User: What surface does this antibody Fv cover? The target is a DUF4129 domain-containing protein from Streptomyces, possibly just one domain of it.

Target: MALLLRALEEALCRYWQGRKPQLARCPPHAQALCLESYADPDTARRWSATWAGLSRACHYHGYELAPTHAELCAWRDDVERVIGALAPRTR

Starting design: VH: EVKLLESGPGLVQPSQTLSLTCTVSGFSLEGSFISWVRQPPGKGLEWIAAIVDEENKFYNSALKSRLSINRDTSKSQVFLKMNSLQTEDTAIYFCTREEDYDYSLYWGPGTMVTVSS VL: DIQMTQSPPSLSASLGDKVTITCQASQDVYDFLAWYQQKPGKAPRQLIRYVDVLELGTPSRFSGSGSGRDFSFSISNVASEDIASYYCLQSLGKLTFGAGTKLEIK

Here is the predicted structure of the unmutated complex.
């Protein structure tokens, strides 16, 4: 869980470091909001949705059960998909 | 300690331009996400503008043509201008900062703006 | 911009009642939904984040539920200190508040 969350945050941070480094220091909401203008809107929405789910599971879980293997695999697949969409494009 | 403090003219006339200042302390505006939210007397909350940096500014679509948000990071100030004021722009104007991790808003106390002839 | 339709605009309740407020988003906002309380003359206070996660200090009689586009907020065992206006807020992109619900105790 925490590793997937860090991977997702790191991917967005790398995206901005390559384009506008000052945005990498902003809150995730601000980074994702800016991403809607700089990248594909579906990519920005997927990043936000996946980040919120992982963030909630890692930081805010009052009575939540541990994730099933199937849930963890689904989150991993989503993270990999979003990271792929944010990957740098070579010149 | 995080603080936000709004200041403005109080009373303005229709058709004039509103100028509001949010002065912050306890954090840097660089790396911050600052919004303006207003509330007409007896009515609901309305988000109106936000700034991430000089190239990334966001506005409520219904108000966008009348709004301009700017900041001066060296003075720890965020500015909002609203042109062509009308009486329905009478409201308390709040400055807010989004917390880094949980999307929660930290609020200033607000400043009342009355638009009246 | 995403619209948030909040119902009802006002509620009148007796002490000890359970009340429920709803918000509907014009599009999927995933889990980016919070509930705010505002007492007269005060800045709003967040009670619930991520649909159903209580903020520290929020009494357990407050609850949230829903997903996607349809969300509910409930107060069990309504108390006199609950007299306030309540707002949903979506934060997927630009912020949008619901129109608010004023709770009164009869």
């Amino acid at each position: 869980m925490a590793l997937l969350l860090r991977a997702l945050e790191e991917a967005l941070c790398r995206y901005w470091q390559g384009r506008k480094p000052q945005l990498a220091r902003c809150p995730p909401h601000a980074q994702a909001l800016c991403l809607e203008s700089y990248a594909d809107p579906d990519t920005a929405r997927r990043w936000s949705a996946t980040w919120a789910g992982l963030s909630r599971a890692c930081h805010y879980h009052g009575y939540e059960l541990a994730p099933t293997h199937a849930e963890l695999c689904a989150w991993r697949d989503d993270v990999e998909r979003v990271i792929g969409a944010l990957a740098p494009r070579t010149r | 300690e995080v603080k936000l403090l709004e200041s403005g003219p109080g009373l303005v006339q229709p058709s004039q331009t509103l100028s509001l200042t949010c002065t912050v302390s306890g954090f840097s505006l660089e790396g911050s996400f600052i919004s303006w939210v207003r509330q007409p007397p007896g009515k609901g909350l309305e988000w109106i503008a936000a700034i991430v940096d000089e190239e990334n500014k966001f506005y409520n679509s219904a108000l966008k043509s009348r709004l301009s948000i700017n900041r001066d990071t060296s003075k720890s100030q965020v500015f909002l201008k609203m042109n062509s004021l009308q009486t329905e722009d009478t409201a308390i104007y709040f400055c807010t900062r989004e917390e880094d991790y949980d999307y929660s808003l930290y609020w200033g106390p607000g400043t009342m703006v009355t638009v009246s002839s | 911009d995403i619209q948030m339709t909040q119902s009802p605009p006002s509620l009148s309740a007796s002490l000890g009642d359970k009340v429920t407020i709803t918000c509907q988003a014009s599009q999927d906002v995933y889990d980016f939904l919070a509930w705010y309380q505002q007492k007269p003359g005060k800045a709003p206070r967040q009670l619930i984040r991520y649909v159903d996660v209580l903020e520290l200090g929020t009494p357990s009689r407050f609850s949230g539920s829903g997903s996607g586009r349809d969300f509910s907020f409930s107060i069990s065992n309504v108390a006199s200190e609950d007299i306030a206006s309540y707002y949903c807020l979506q934060s997927l992109g630009k912020l949008t508040f619901g129109a608010g619900t004023k709770l009164e105790i009869k």

Model: It covers a mostly helical surface. The heavy chain lies over target K20 and the stretch from C26 to C34, the light chain lies along S48 to Y60, and both reach H29. Numbering is sequential along each chain. All structures and binding changes here are computed, with no measurement to confirm them.

User: The first trial takes the start as the baseline and makes heavy G31->S and N56->A. G31 only grazes target R25, C26 and P27, while N56 rests on C34. What happens?

Model: Predicted binding is essentially unchanged, so the baseline stays. Heavy S31 leans on target R25, while A56 only brushes C34 and Y38. Either a small gain offsets a small loss, or neither contact matters much.

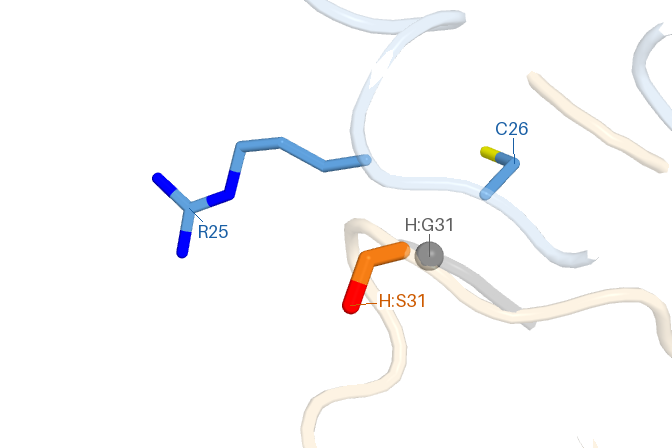
Heavy G31->S near target R25 and C26, with old side chains in gray, new ones in orange and target residues in blue. In every panel, a dashed line is a polar contact in that particular model; the text goes by what most predictions agree on, which may be fewer bonds.

User: What about heavy G31->D with V52->F? V52 sits against target C26, A30 and C34.

Model: That design ranks lower. Heavy D31 forms a salt bridge with target R25, but F52 contacts Q22, L23 and C26, leaving A30 and C34. Heavy F33 also loses P27 and H29. The ring may be too bulky for valine's place, though the edits are not separated.

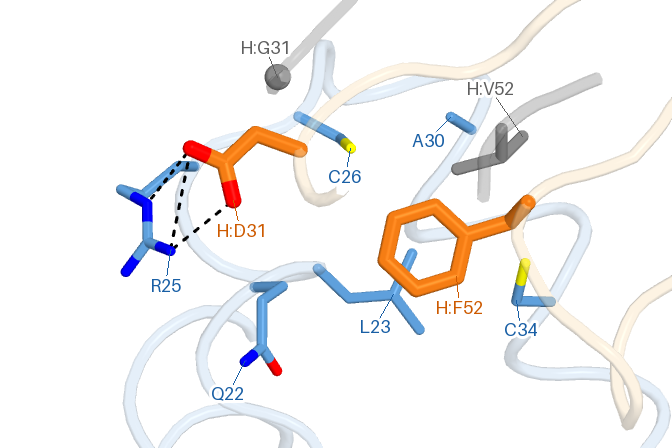
Heavy V52->F and G31->D with target Q22, L23, R25, C26, A30 and C34.

User: And heavy N56->T with Y101->R? The asparagine touches target C34, and the tyrosine W51.

Model: The design ranks about level with the baseline. Heavy T56 hydrogen-bonds to target K20 and R101 pairs with E9, while heavy V52 loses A30 and C34. The new polar contacts may merely compensate for lost packing.

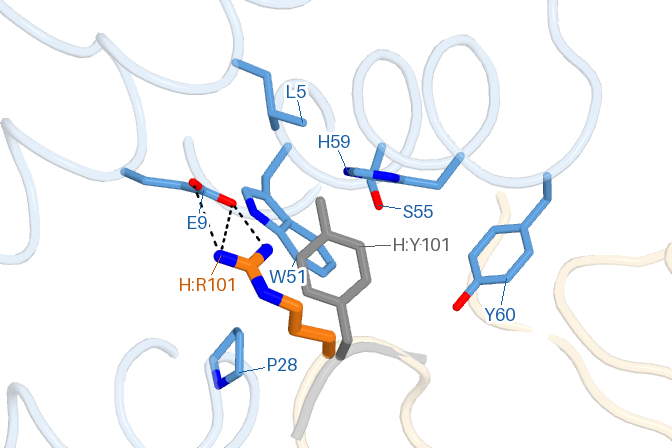
Heavy Y101->R with target E9, P28, W51 and surrounding residues.

User: Suppose heavy G31->A comes with light S91->T. S91 makes a backbone hydrogen bond to target H29.

Model: Computed binding holds steady. Heavy A31 touches target R25, and light T91 keeps the bond to H29, as a main-chain interaction allows. Both small substitutions seem tolerated, but neither is kept.

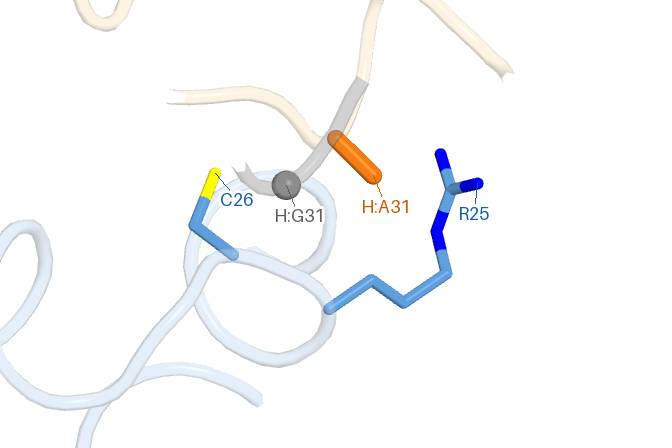
Heavy G31->A beside target R25 and C26.

User: How do light V53->I and G93->L fare? V53 lies against target Y60, and G93 bonds to H29 through its backbone.

Model: The design is predicted to bind more tightly and becomes the baseline. Light I53 still touches target Y60. Light L93 keeps the backbone bond and adds packing against A32, L33, E36 and A44. Filling space that glycine leaves empty is the likelier source of the gain, though I53 may contribute.

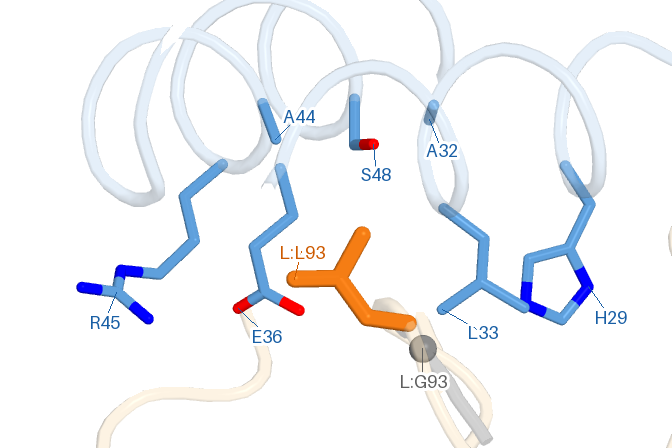
Light G93->L among target H29, A32, L33, E36 and A44.

User: From there, take heavy F33->K and D53->F. F33 covers target H29, A30 and L33 and reaches P27, while D53 forms a salt bridge with K20.

Model: Predicted binding is sharply reduced, and the complex cannot be modelled reliably, so any new contacts are unknown. Putting a charge on a largely nonpolar patch while removing a salt bridge could plausibly disrupt the interface, but the blame cannot be divided.

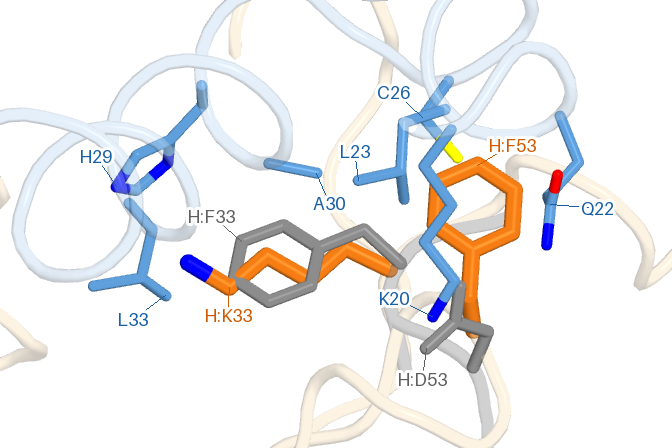
Heavy F33->K and D53->F laid onto the earlier design's pose, near target K20, H29, A30 and L33.

User: What follows from heavy Y103->D and light R49->S? Y103 packs against target H29 and W51, and R49 both touches and hydrogen-bonds to Y60.

Model: Computed binding goes down. Neither new residue holds a consistent contact with the target. Two long side chains give way to short polar ones, and gains elsewhere, including a salt bridge from heavy E30 to target R25, apparently fall short of replacing them.

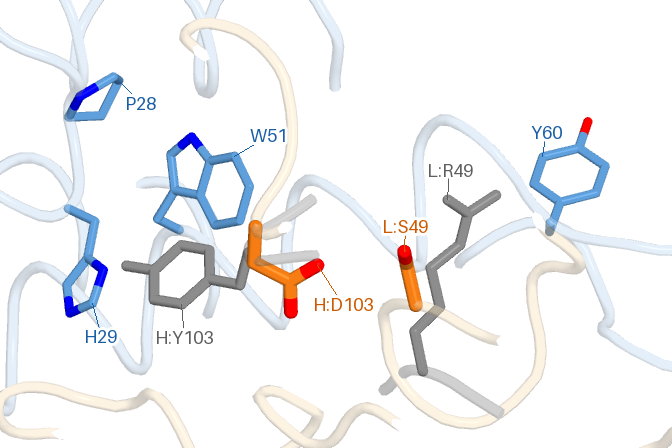
Heavy Y103->D and light R49->S with target P28, H29, W51 and Y60.

User: Consider heavy E30->Q and D53->S. E30 has only a glancing contact with target R25, and D53 pairs with K20.

Model: This variant is inferior by the score. Heavy Q30 makes no lasting contact, and S53 just skims target L23. Both edits remove negative charge near basic residues. The lost K20 salt bridge is the stronger suspect, since E30 contributes little contact in the baseline.

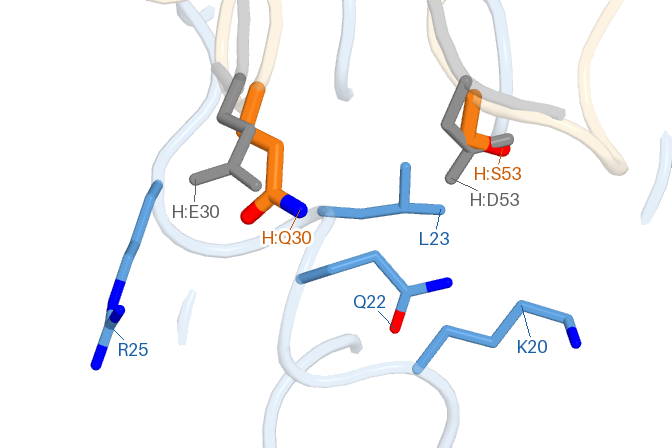
Heavy D53->S and E30->Q with target K20, Q22, L23 and R25.

User: What about light L93->I and K94->I? L93 has its bond to target H29 and its packing on A32, L33, E36 and A44, while K94 hardly reaches L33.

Model: The design is predicted to bind much more weakly. Light I93 loses both the bond and the packing, and only grazes target R45. Light I94 does settle against L33. Isoleucine branches next to the backbone, so two in a row may reshape the loop. Hydrophobicity alone seems insufficient here.

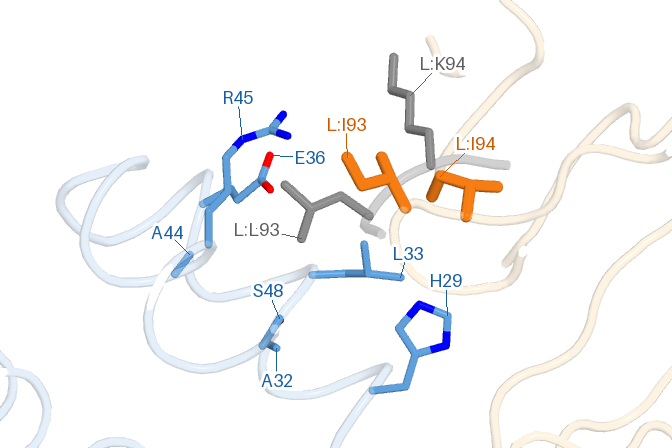
Light L93->I and K94->I with target H29, A32, L33, E36, A44 and R45.

User: Now heavy N56->L with light S91->V, replacing the residues that touch target C34 and bond to H29, respectively?

Model: It ranks far lower. Light V91 retains the backbone bond, but heavy L56 lies against target L23 and C26 instead of C34. Heavy V52 loses C34 too, and D53 loses its salt bridge to K20. Leucine may displace this heavy-chain loop, although a cost from V91 cannot be excluded.

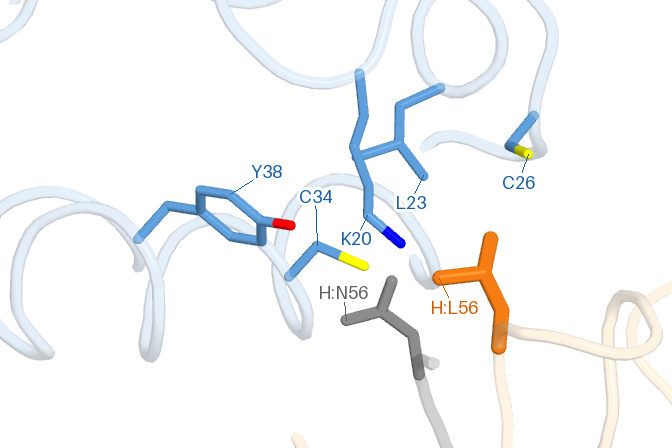
Heavy N56->L with target K20, L23, C26, C34 and Y38.

User: And heavy N56->D with light Y50->F? N56 still rests on target C34, and Y50 on Y60.

Model: Predicted binding is improved, and both edits enter the baseline. Heavy D56 keeps target C34, forms a salt bridge with K20, and packs against and hydrogen-bonds to Y38. Light F50 meets W51 and makes a backbone hydrogen bond with R56. Aspartate offers a complementary charge at asparagine's size, and losing the tyrosine hydroxyl may let the ring sit better. Either could drive the gain.

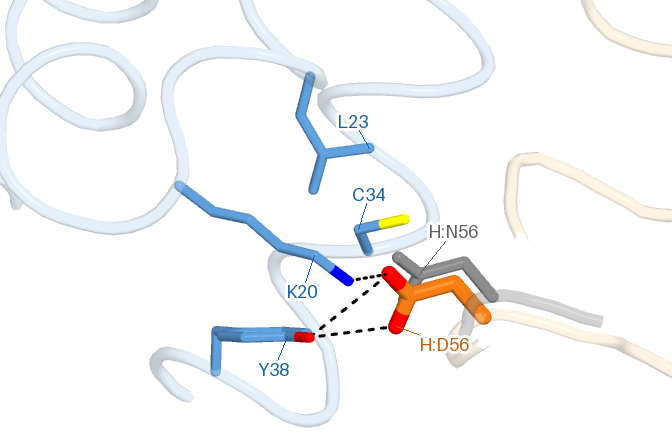
Heavy N56->D with target K20, L23, C34 and Y38.

User: What do light F32->W and L92->M do? F32 lies over target S48, W51 and A52, and L92 against R45.

Model: The score shows no real difference, so the baseline stands. Light W32 touches target H29, W51 and A52 and hydrogen-bonds to S48, while M92 keeps R45 and adds a backbone bond to S48. However, heavy Y101 loses P28 and W51, and Y103 loses H29. The larger ring may gain contacts at the heavy chain's expense.

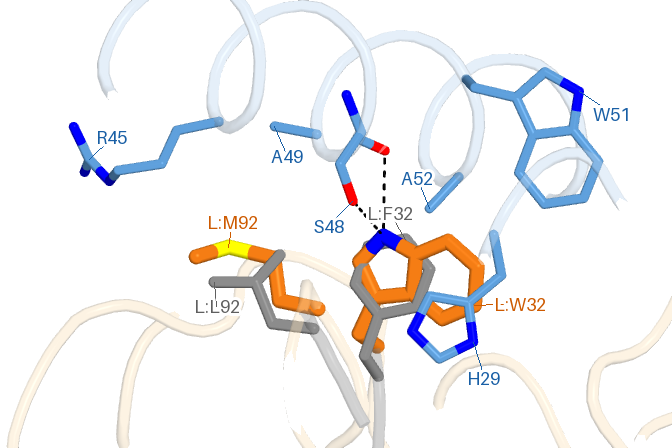
Light F32->W and L92->M with target H29, R45, S48, A49, W51 and A52.

User: Take heavy Y103->P with light F32->N. Both old rings touch target W51, with Y103 also on H29 and F32 on S48 and A52.

Model: Computed binding goes up, making this the baseline. Heavy P103 keeps contact with target W51, and light N32 hydrogen-bonds to the side chain and backbone of S48. Light D31 now lies against A52 and G53 but gives up its R56 salt bridge.

Tryptophan at light 32 also bonds to S48 without an overall gain, so those bonds are probably not the whole explanation. Smaller residues may allow a closer fit, and proline, unlike the aspartate tried there, offers W51 a nonpolar ring.

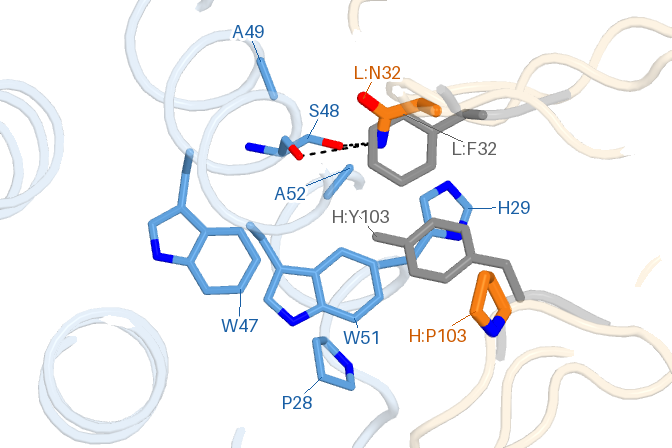
Light F32->N and heavy Y103->P with target H29, S48, W51 and A52.

User: How about heavy D100->N and Y101->F? D100 brushes target P27 and P28, and Y101 now scarcely meets W51.

Model: Predicted binding stays about the same, and the edits are not adopted. Heavy N100 is just as peripheral, and F101 has no persistent contact. These side chains appear to carry little of the interface.

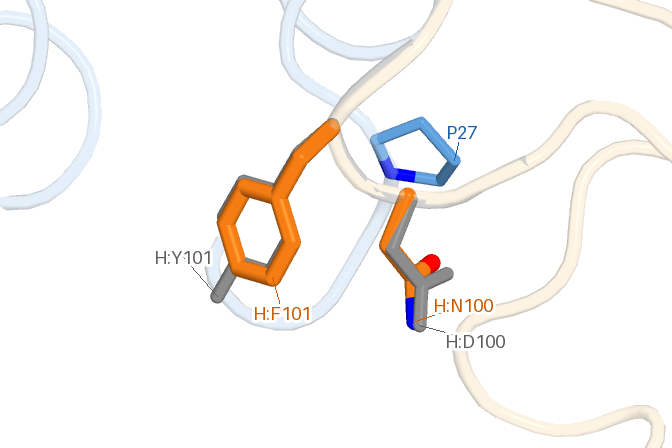
Heavy D100->N and Y101->F near target P27.

User: And heavy D56->E with light Y30->W? D56 engages target K20, C34 and Y38, while Y30 lies on R45 and A49.

Model: It ranks alongside the baseline, which is retained. Heavy E56 preserves aspartate's interactions and also reaches target L23. Light W30 keeps only A49, and light N32 loses its bond to the S48 backbone. Either acid seems to suit heavy 56, unless opposing effects cancel.

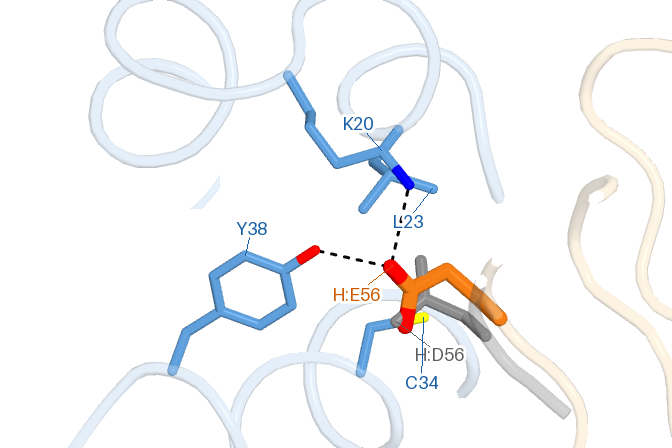
Heavy D56->E with target K20, L23, C34 and Y38.

User: Which design is best overall?

Model: The one carrying heavy N56->D and Y103->P with light F32->N, Y50->F, V53->I and G93->L. It is predicted to bind far more tightly than the start, and its interface is modelled with confidence.

Final design: VH: EVKLLESGPGLVQPSQTLSLTCTVSGFSLEGSFISWVRQPPGKGLEWIAAIVDEEDKFYNSALKSRLSINRDTSKSQVFLKMNSLQTEDTAIYFCTREEDYDPSLYWGPGTMVTVSS VL: DIQMTQSPPSLSASLGDKVTITCQASQDVYDNLAWYQQKPGKAPRQLIRFVDILELGTPSRFSGSGSGRDFSFSISNVASEDIASYYCLQSLLKLTFGAGTKLEIK

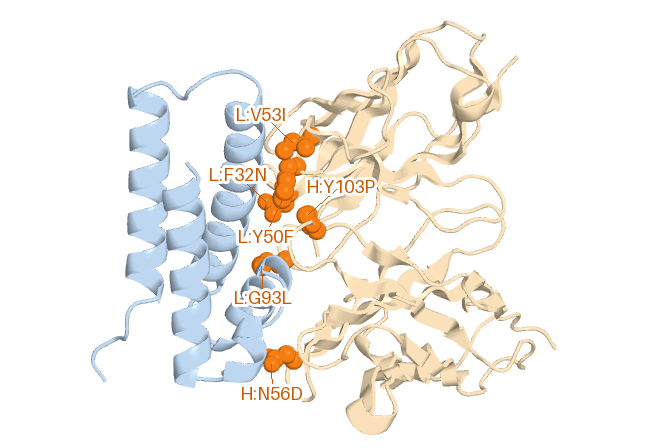
The whole final complex, with the target in pale blue, the binder in pale orange and side chains that differ from the start as orange spheres.

User: What does this target want from a binder?

Model: The predictions favor acidic residues around target K20, supplied by heavy D53, E55 and D56, with the last also bonding to Y38. They favor nonpolar cover over A30, L33 and C34 from heavy F33, V52 and F58, joined by leucine at light 93. Target H29 takes hydrogen bonds from heavy E98 and the backbones of light 91 and 93.

Along the other helix, they favor a compact polar residue at light 32 for target S48, nonpolar rings at heavy 103 and light 50 for W51, and an acid at light 52 for R56. Heavy 100 and 101 look comparatively tolerant.

Because every edit comes paired, the warnings are inferences. The predictions argue against removing the acid at heavy 53, placing charge at heavy 33 or 103, putting bulky hydrophobic residues at heavy 52 or 56, and using isoleucines at light 93 and 94.